The target is a bacterial HicB family antitoxin from a type II toxin-antitoxin system.

Target sequence: MKDTLAYKGFTGSVHFSADDKVFHGKLMDINDLVTFDGETVDELINAFHDATDDYLALCKEVGKEPAKAPKGSFNVRISPQLHGQAIRAARIQKITLNKLVQTALAHEVKRLTDAPAKRKKEKKMGECHS

Starting nanobody, numbered sequentially along the chain: QVQLQESGGGLVQAGGSLRLSCAASGNTGSIQLIGWYRQAPGKEREFVAGIFDDSPIYADSVKGRFTISRDNAKNTVYLQMNSLKPEDTAVYYCAARLIGVPPKYWGQGTQVTVSS

Folding the sequences together gives this model.
């Protein structure tokens, strides 16, 4: 992406509104909505920095972890039994444990996002959509 | 612009409960944070509990005792305060911060007094 700004680990989008005659943007890849605008490039950049600083300050004030873009790495805790099973399965398939986990996670995410909820209150997913 | 009106304060004995309400009106669709701050005499105003983009957040001093909730149909936020202690005595202010607008909007405050 060529039209973005970066500051303190956040990425900001850049757009121009001809109707309002301003540049504007928002912080990308976070769950919270943070916007900024400016009539010049310098004003836009300053507004982005100010909006980011204000967001971080508000998060600190209320004890919220600031949301940042996922980096593709995270920690999980699994049972020792499952951990051993995953190591053995990866060895048998001649792939890394990391690859096995990536493939399994991708499959489960697809399964969950492709399947409509049955009765929205079902505890397990063992049925086709009715 | 947002207007905030608190209610539900009062006097209660230690160990008791109160429920505060904050009704919001005006440009409520732009609210990023809405919740409660409190100020005891001689102290700075401090964050108590709030809803930040649909996620409840609590100050450590009230976790497990206070519960925040929202009724979007009424544009109202509630603070259920259980197991109240004398140190919870303060004026409780509803506050809201809009997306992209640094100044907070404040209610007038409601007194909560917890007697021992």
């Amino acid at each position: 992406m060529k039209d973005t700004l970066a500051y303190k680990g956040f990425t900001g989008s850049v757009h121009f509104s001809a109707d309002d005659k301003v540049f504007h943007g928002k912080l990308m890849d976070i769950n919270d909505l943070v916007t900024f605008d400016g009539e010049t490039v310098d004003e836009l950049i300053n507004a982005f920095h100010d909006a980011t600083d204000d967001y971080l300050a508000l998060c600190k004030e209320v004890g919220k972890e600031p949301a940042k873009a996922p980096k593709g790495s995270f920690n999980v805790r699994i049972s020792p039994q499952l951990h051993g099973q995953a190591i053995r399965a990866a060895r048998i398939q001649k792939i890394t444990l990391n690859k096995l986990v990536q493939t399994a996670l991708a499959h489960e995410v697809k399964r969950l996002t492709d399947a409509p909820a049955k009765r929205k209150k079902e505890k397990k997913m063992g049925e086709c959509h009715s | 612009q947002v207007q905030l009106q608190e209610s539900g304060g009062g006097l209660v004995q230690a160990g008791g409960s109160l429920r505060l309400s904050c009704a919001a009106s005006g440009n409520t669709g732009s609210i990023q944070l809405i919740g409660w701050y409190r100020q005891a005499p001689g102290k700075e105003r401090e964050f108590v509990a709030g809803i930040f983009d649909d996620s409840p957040i609590y100050a450590d001093s009230v976790k497990g005792r206070f519960t925040i909730s929202r009724d979007n149909a009424k544009n109202t936020v509630y603070l259920q305060m259980n197991s109240l202690k004398p140190e919870d005595t303060a004026v409780y202010y509803c506050a809201a911060r809009l997306i992209g607008v640094p100044p907070k909007y404040w209610g007038q405050g409601t007194q909560v007094t917890v007697s021992s």

All structures and binding effects here are model predictions, so experiments might show something different.

Round 1. What does F52D+I57D, in CDR2, do to the starting nanobody?

Result: It is predicted to impair binding. F52 lies against target D32, Y55, L58 and K64, and I57 against target V62 and K64. The mutant cannot be placed reliably, plausibly because two carboxylates suit this partly hydrophobic patch poorly. The starting design remains the baseline.

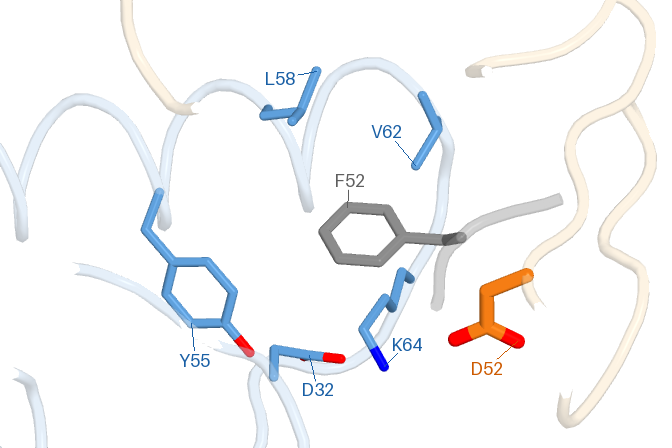
F52D is overlaid on the earlier pose near target Y55, L58 and K64, with the old side chain gray, the new one orange and target residues blue. These views use one predicted model apiece and draw its polar contacts as dashes; the description keeps to bonds found in a majority of the models.

Round 2. How does L33V+F52M, spanning CDR1 and CDR2, fare?

Result: This is a poorer predicted binder. Both original residues touch target L58, and the mutant has no dependable pose. A shorter valine and a flexible methionine may cover that leucine less well.

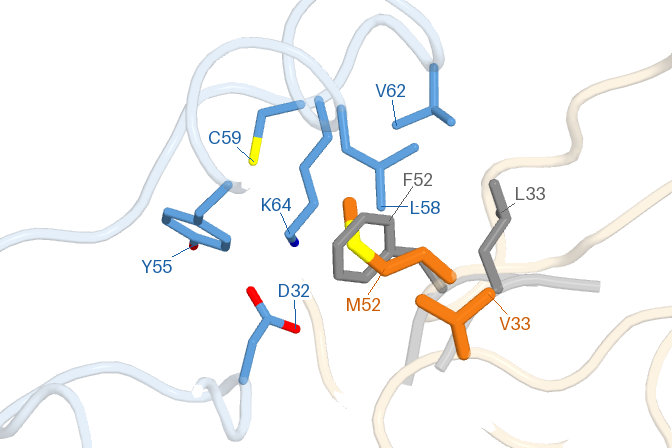
L33V+F52M is shown with target Y55, L58 and V62.

Round 3. What follows from D53E+R97L+K104S, in CDR2 and CDR3?

Result: The set is predicted to destabilize the complex. No clear pose emerges, but the likely cost is removing two salt bridges, R97 to target D54 and K104 to target E61. D53E also keeps a negative charge at a position near target D32.

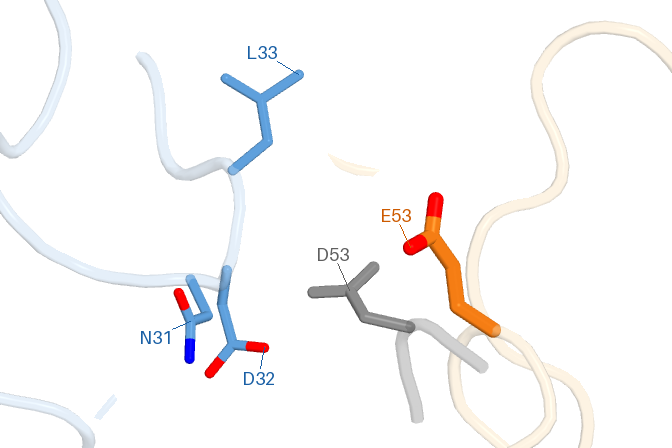
D53E is overlaid on the earlier pose beside target N31, D32 and L33.

Round 4. What is the effect of Q32I+D53R, in CDR1 and CDR2?

Result: The pair is predicted to be damaging. Q32I removes a hydrogen bond to the backbone of target L33. Arginine might seem a better neighbor for target D32 than aspartate, but the mutant's placement is uncertain and the contacts leave the outcome unexplained.

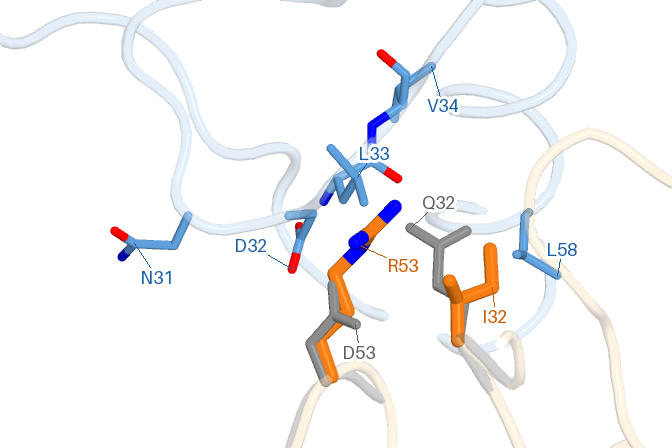
Q32I+D53R is overlaid on the earlier pose near target D32 and L33.

Round 5. What about Q32I+K104H, in CDR1 and CDR3?

Result: This is predicted to improve binding and becomes the baseline. Position 32 trades its hydrogen bond for packing against target Y55, while H104 gives up the salt bridge and only grazes target L58 and E61. The nanobody shifts, bringing its I99 against target V34, A51 and D54. The added packing may outweigh the lost polar contacts.

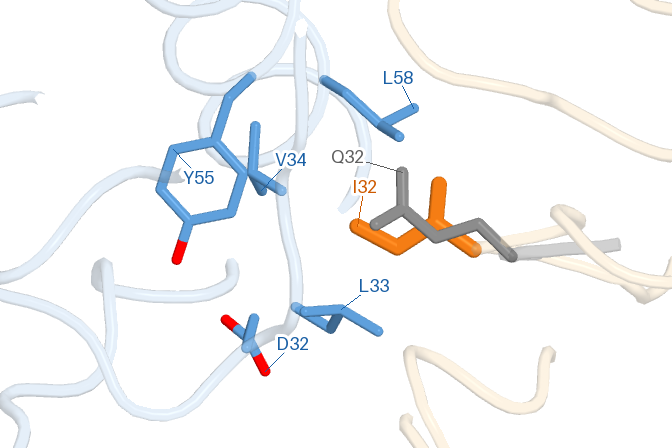
Q32I is shown with target L33, V34 and Y55.

Round 6. How does F52L+S55E+R97H, in CDR2 and CDR3, compare?

Result: It is predicted to stabilize the complex, and all three mutations are kept. L52 leaves target D32, Y55 and V62, retains target L58 and K64, and adds target C59 and a backbone hydrogen bond to that lysine. Where S55 had no lasting partner, E55 forms a salt bridge with target K64. H97 replaces the salt bridge to target D54 with a hydrogen bond. The new charge pair may help, though its share is not isolated.

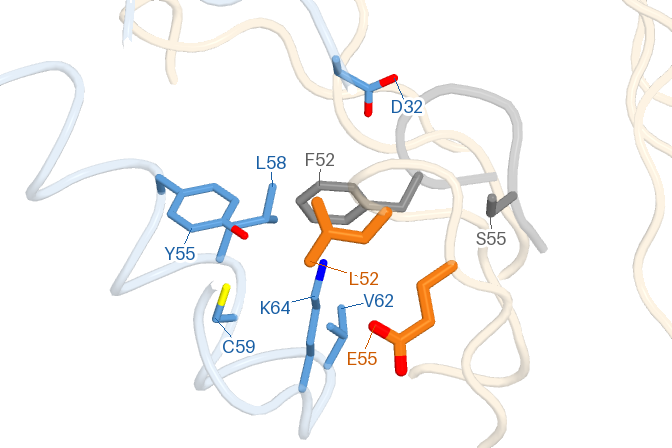
F52L+S55E is shown with target L58, C59 and K64.

Round 7. What happens with L52E+D54N, both in the nanobody's CDR2?

Result: Binding is predicted to be severely impaired, and no reliable pose is found. D54N removes a like charge near target D32, but any relief is probably overwhelmed by putting glutamate where L52 meets target L58 and C59.

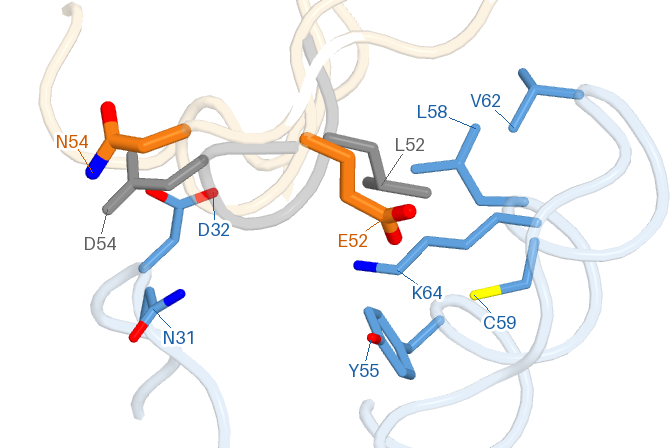
L52E+D54N is overlaid on the earlier pose near target N31, D32 and L58.

Round 8. What does D53T+H104R, in CDR2 and CDR3, bring?

Result: The pair is predicted to be advantageous and joins the baseline. D53 had several hydrogen bonds and a salt bridge to target K64, but sat near the acidic target D32. In a shifted pose, neutral T53 hydrogen bonds to that aspartate, and the nanobody's D54 is no longer close to it. R104 turns a hydrogen bond with target E61 into a salt bridge. Better charge matching plausibly offsets the lost contacts.

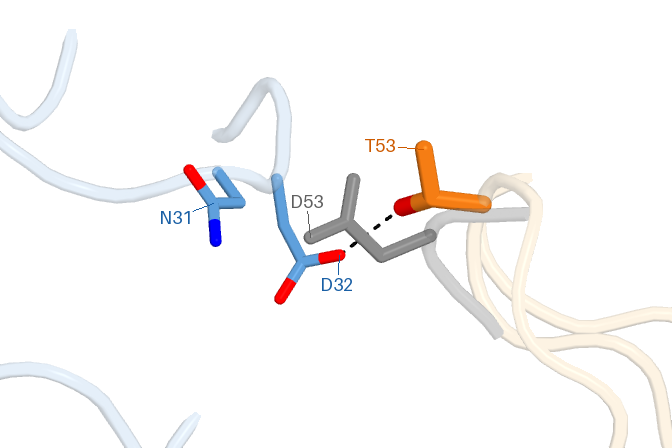
D53T is shown beside target N31 and D32, with the old binder overlaid on the new pose.

Round 9. How does the complex respond to I99K+G100P in CDR3?

Result: The mutations are predicted to destabilize it greatly. I99 nestles among target V34, A51, D54 and Y55, and the G100 backbone hydrogen bonds to target D54. The mutant's position is unresolved, but lysine may bury a charge, and proline restricts the loop and lacks a backbone NH.

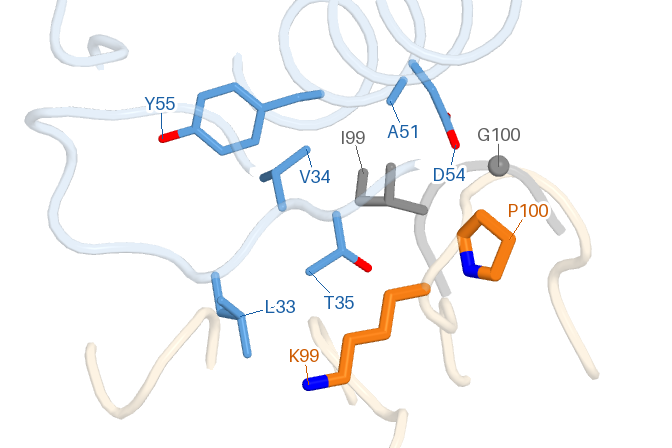
I99K+G100P is overlaid on the earlier pose near target V34, A51 and D54.

Round 10. What comes of T53N+R104Y, in CDR2 and CDR3?

Result: This is a much poorer predicted binder. N53 keeps threonine's contacts with target D32, while Y104 hydrogen bonds to target E61 without the charge pairing. Elsewhere, I32 leaves target Y55, H97 loses its hydrogen bond to target D54, and E55 approaches the like-charged target D32. The damage seems to spread beyond the mutated sites.

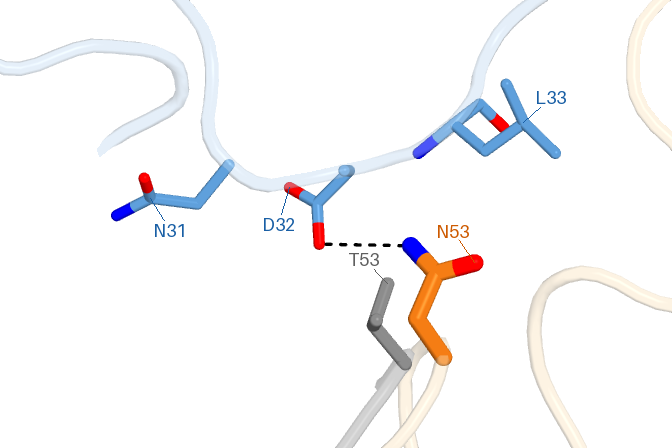
T53N is shown with target N31, D32 and L33.

Round 11. How does L52K+I57V+H97F, in the same two loops, perform?

Result: It is predicted to be highly damaging, with no trustworthy pose. Lysine brings charge to the contact with target L58, valine shortens the reach toward target V62 and K64, and phenylalanine cannot reproduce the H97 hydrogen bond to target D54. Any of these could contribute.

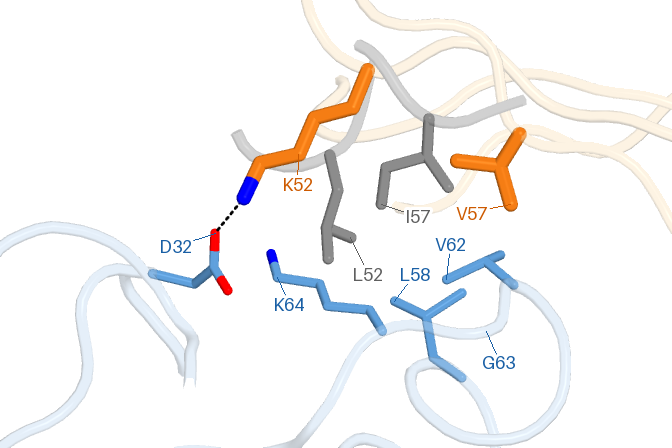
L52K+I57V is shown with target L58, V62 and K64.

Round 12. What does L33V+L52I, in CDR1 and CDR2, do?

Result: It is predicted to impair binding sharply. Both leucines rest on target L58, and the mutant cannot be positioned with confidence. Side chains that branch nearer the backbone may fit poorly here. L33V also appears in round 2, but never alone.

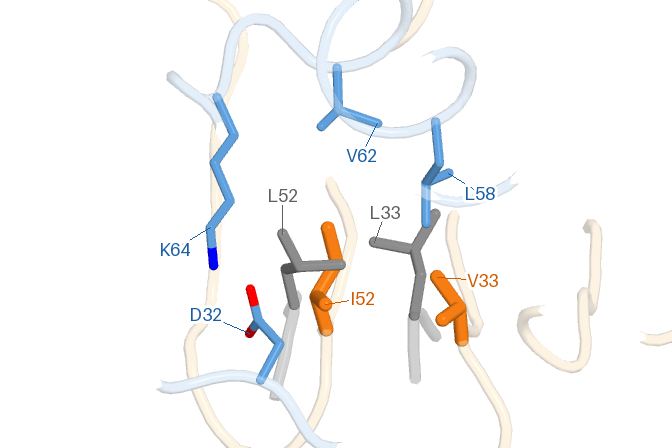
L33V+L52I is shown with target D32, L58 and K64.

Round 13. What is expected from I32R+I57L+G100A, one mutation in each CDR?

Result: The mutant is a far poorer predicted binder, with no settled pose. Arginine replaces a nonpolar contact with target Y55, leucine reshapes the side chain facing target V62 and K64, and alanine adds a methyl where the backbone bonds to target D54. Their effects cannot be separated.

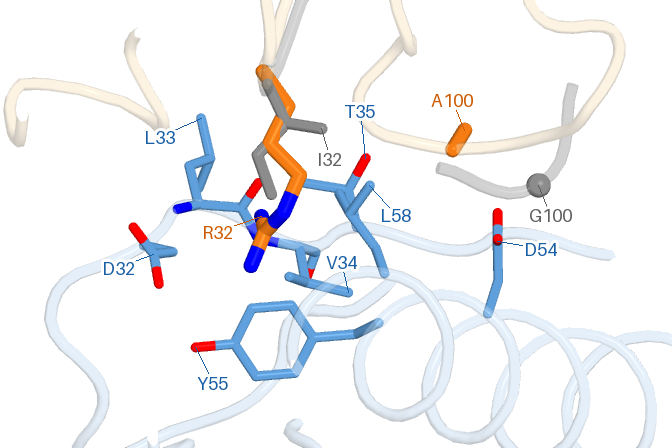
I32R+G100A is overlaid on the earlier pose near target V34, D54 and Y55.

Round 14. What if L52F+H97R restores two starting residues?

Result: The reversal is predicted to destabilize the complex. F52 keeps target L58 and K64 and adds target D32 and V62. R97 still touches target L58 but loses histidine's hydrogen bond to target D54, which may matter more than the extra packing. This suggests that round 6 owed something to these positions as well.

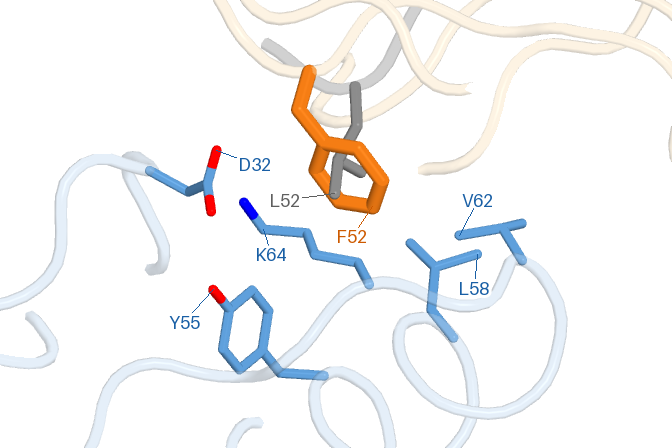
L52F is shown with target D32, L58, V62 and K64.

Round 15. How does I32R+L52Y+I99Y, across all three CDRs, turn out?

Result: Severe damage to binding is predicted, and the mutant's placement is unclear. The three aliphatic residues cover a surface that includes target V34, A51, Y55 and L58. Larger, more polar replacements may crowd it or be costly to bury.

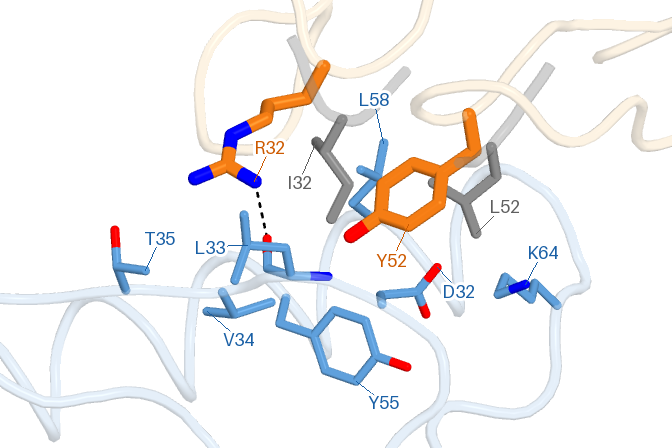
I32R+L52Y is shown with target Y55, L58 and K64.

Round 16. What is the effect of G100N+P102K in CDR3?

Result: It is predicted to improve binding, and both mutations are kept. N100 preserves the backbone hydrogen bond to target D54, adds hydrogen bonds to the backbone of target A47 and A51, and lies against target D50 and A51. Position 102 has no persistent contact before or after, so N100 is the likelier contributor, although it is not tested alone.

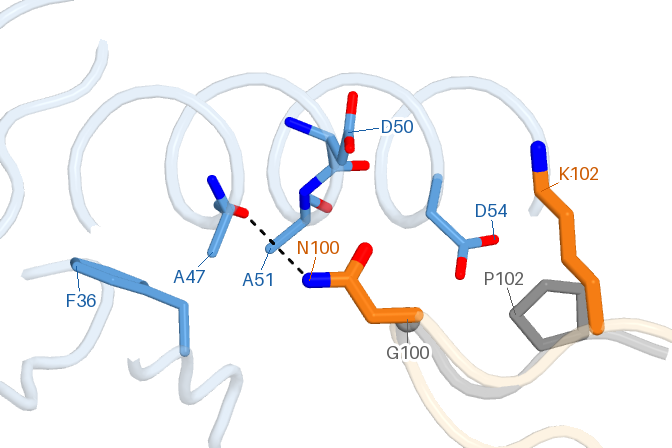
G100N+P102K is shown with target A47, D50, A51 and D54.

The best design comes from round 16 and carries Q32I+F52L+D53T+S55E+R97H+G100N+P102K+K104R. It is a far better predicted binder than the start, with moderate confidence in its modelled interface.

Final sequence: QVQLQESGGGLVQAGGSLRLSCAASGNTGSIILIGWYRQAPGKEREFVAGILTDEPIYADSVKGRFTISRDNAKNTVYLQMNSLKPEDTAVYYCAAHLINVKPRYWGQGTQVTVSS

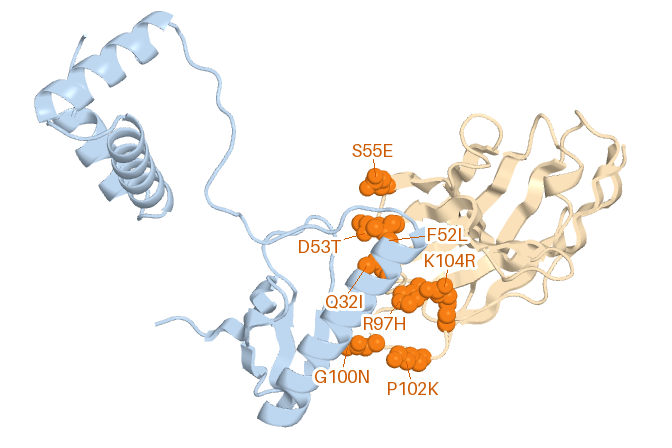
The whole final complex shows the target in pale blue, the nanobody in pale orange and the mutated side chains as orange spheres.

Against this target, the predictions favor a hydrophobic core of the right shape: I32 on target Y55, L33 and L52 on target L58, F47 and I57 on target V62, and I99 among target V34, A51 and Y55. Around it they favor matched charges, with E55 facing target K64 and R104 facing target E61. Hydrogen bonding side chains complete the interface: T53 to target D32, H97 to target D54, Y37 to target E61, and N100 to the target's helical backbone at A47 and A51. The roles of framework Y37 and F47 rest on modelled contacts alone, since neither is mutated.

The predictions disfavor designs that put charge at nanobody positions 32, 52, 57 or 99, proline at 100 or tyrosine at 104, or that swap the leucines at 33 and 52 for beta-branched residues. Because every round combines mutations, these preferences are best supported in the combinations tried.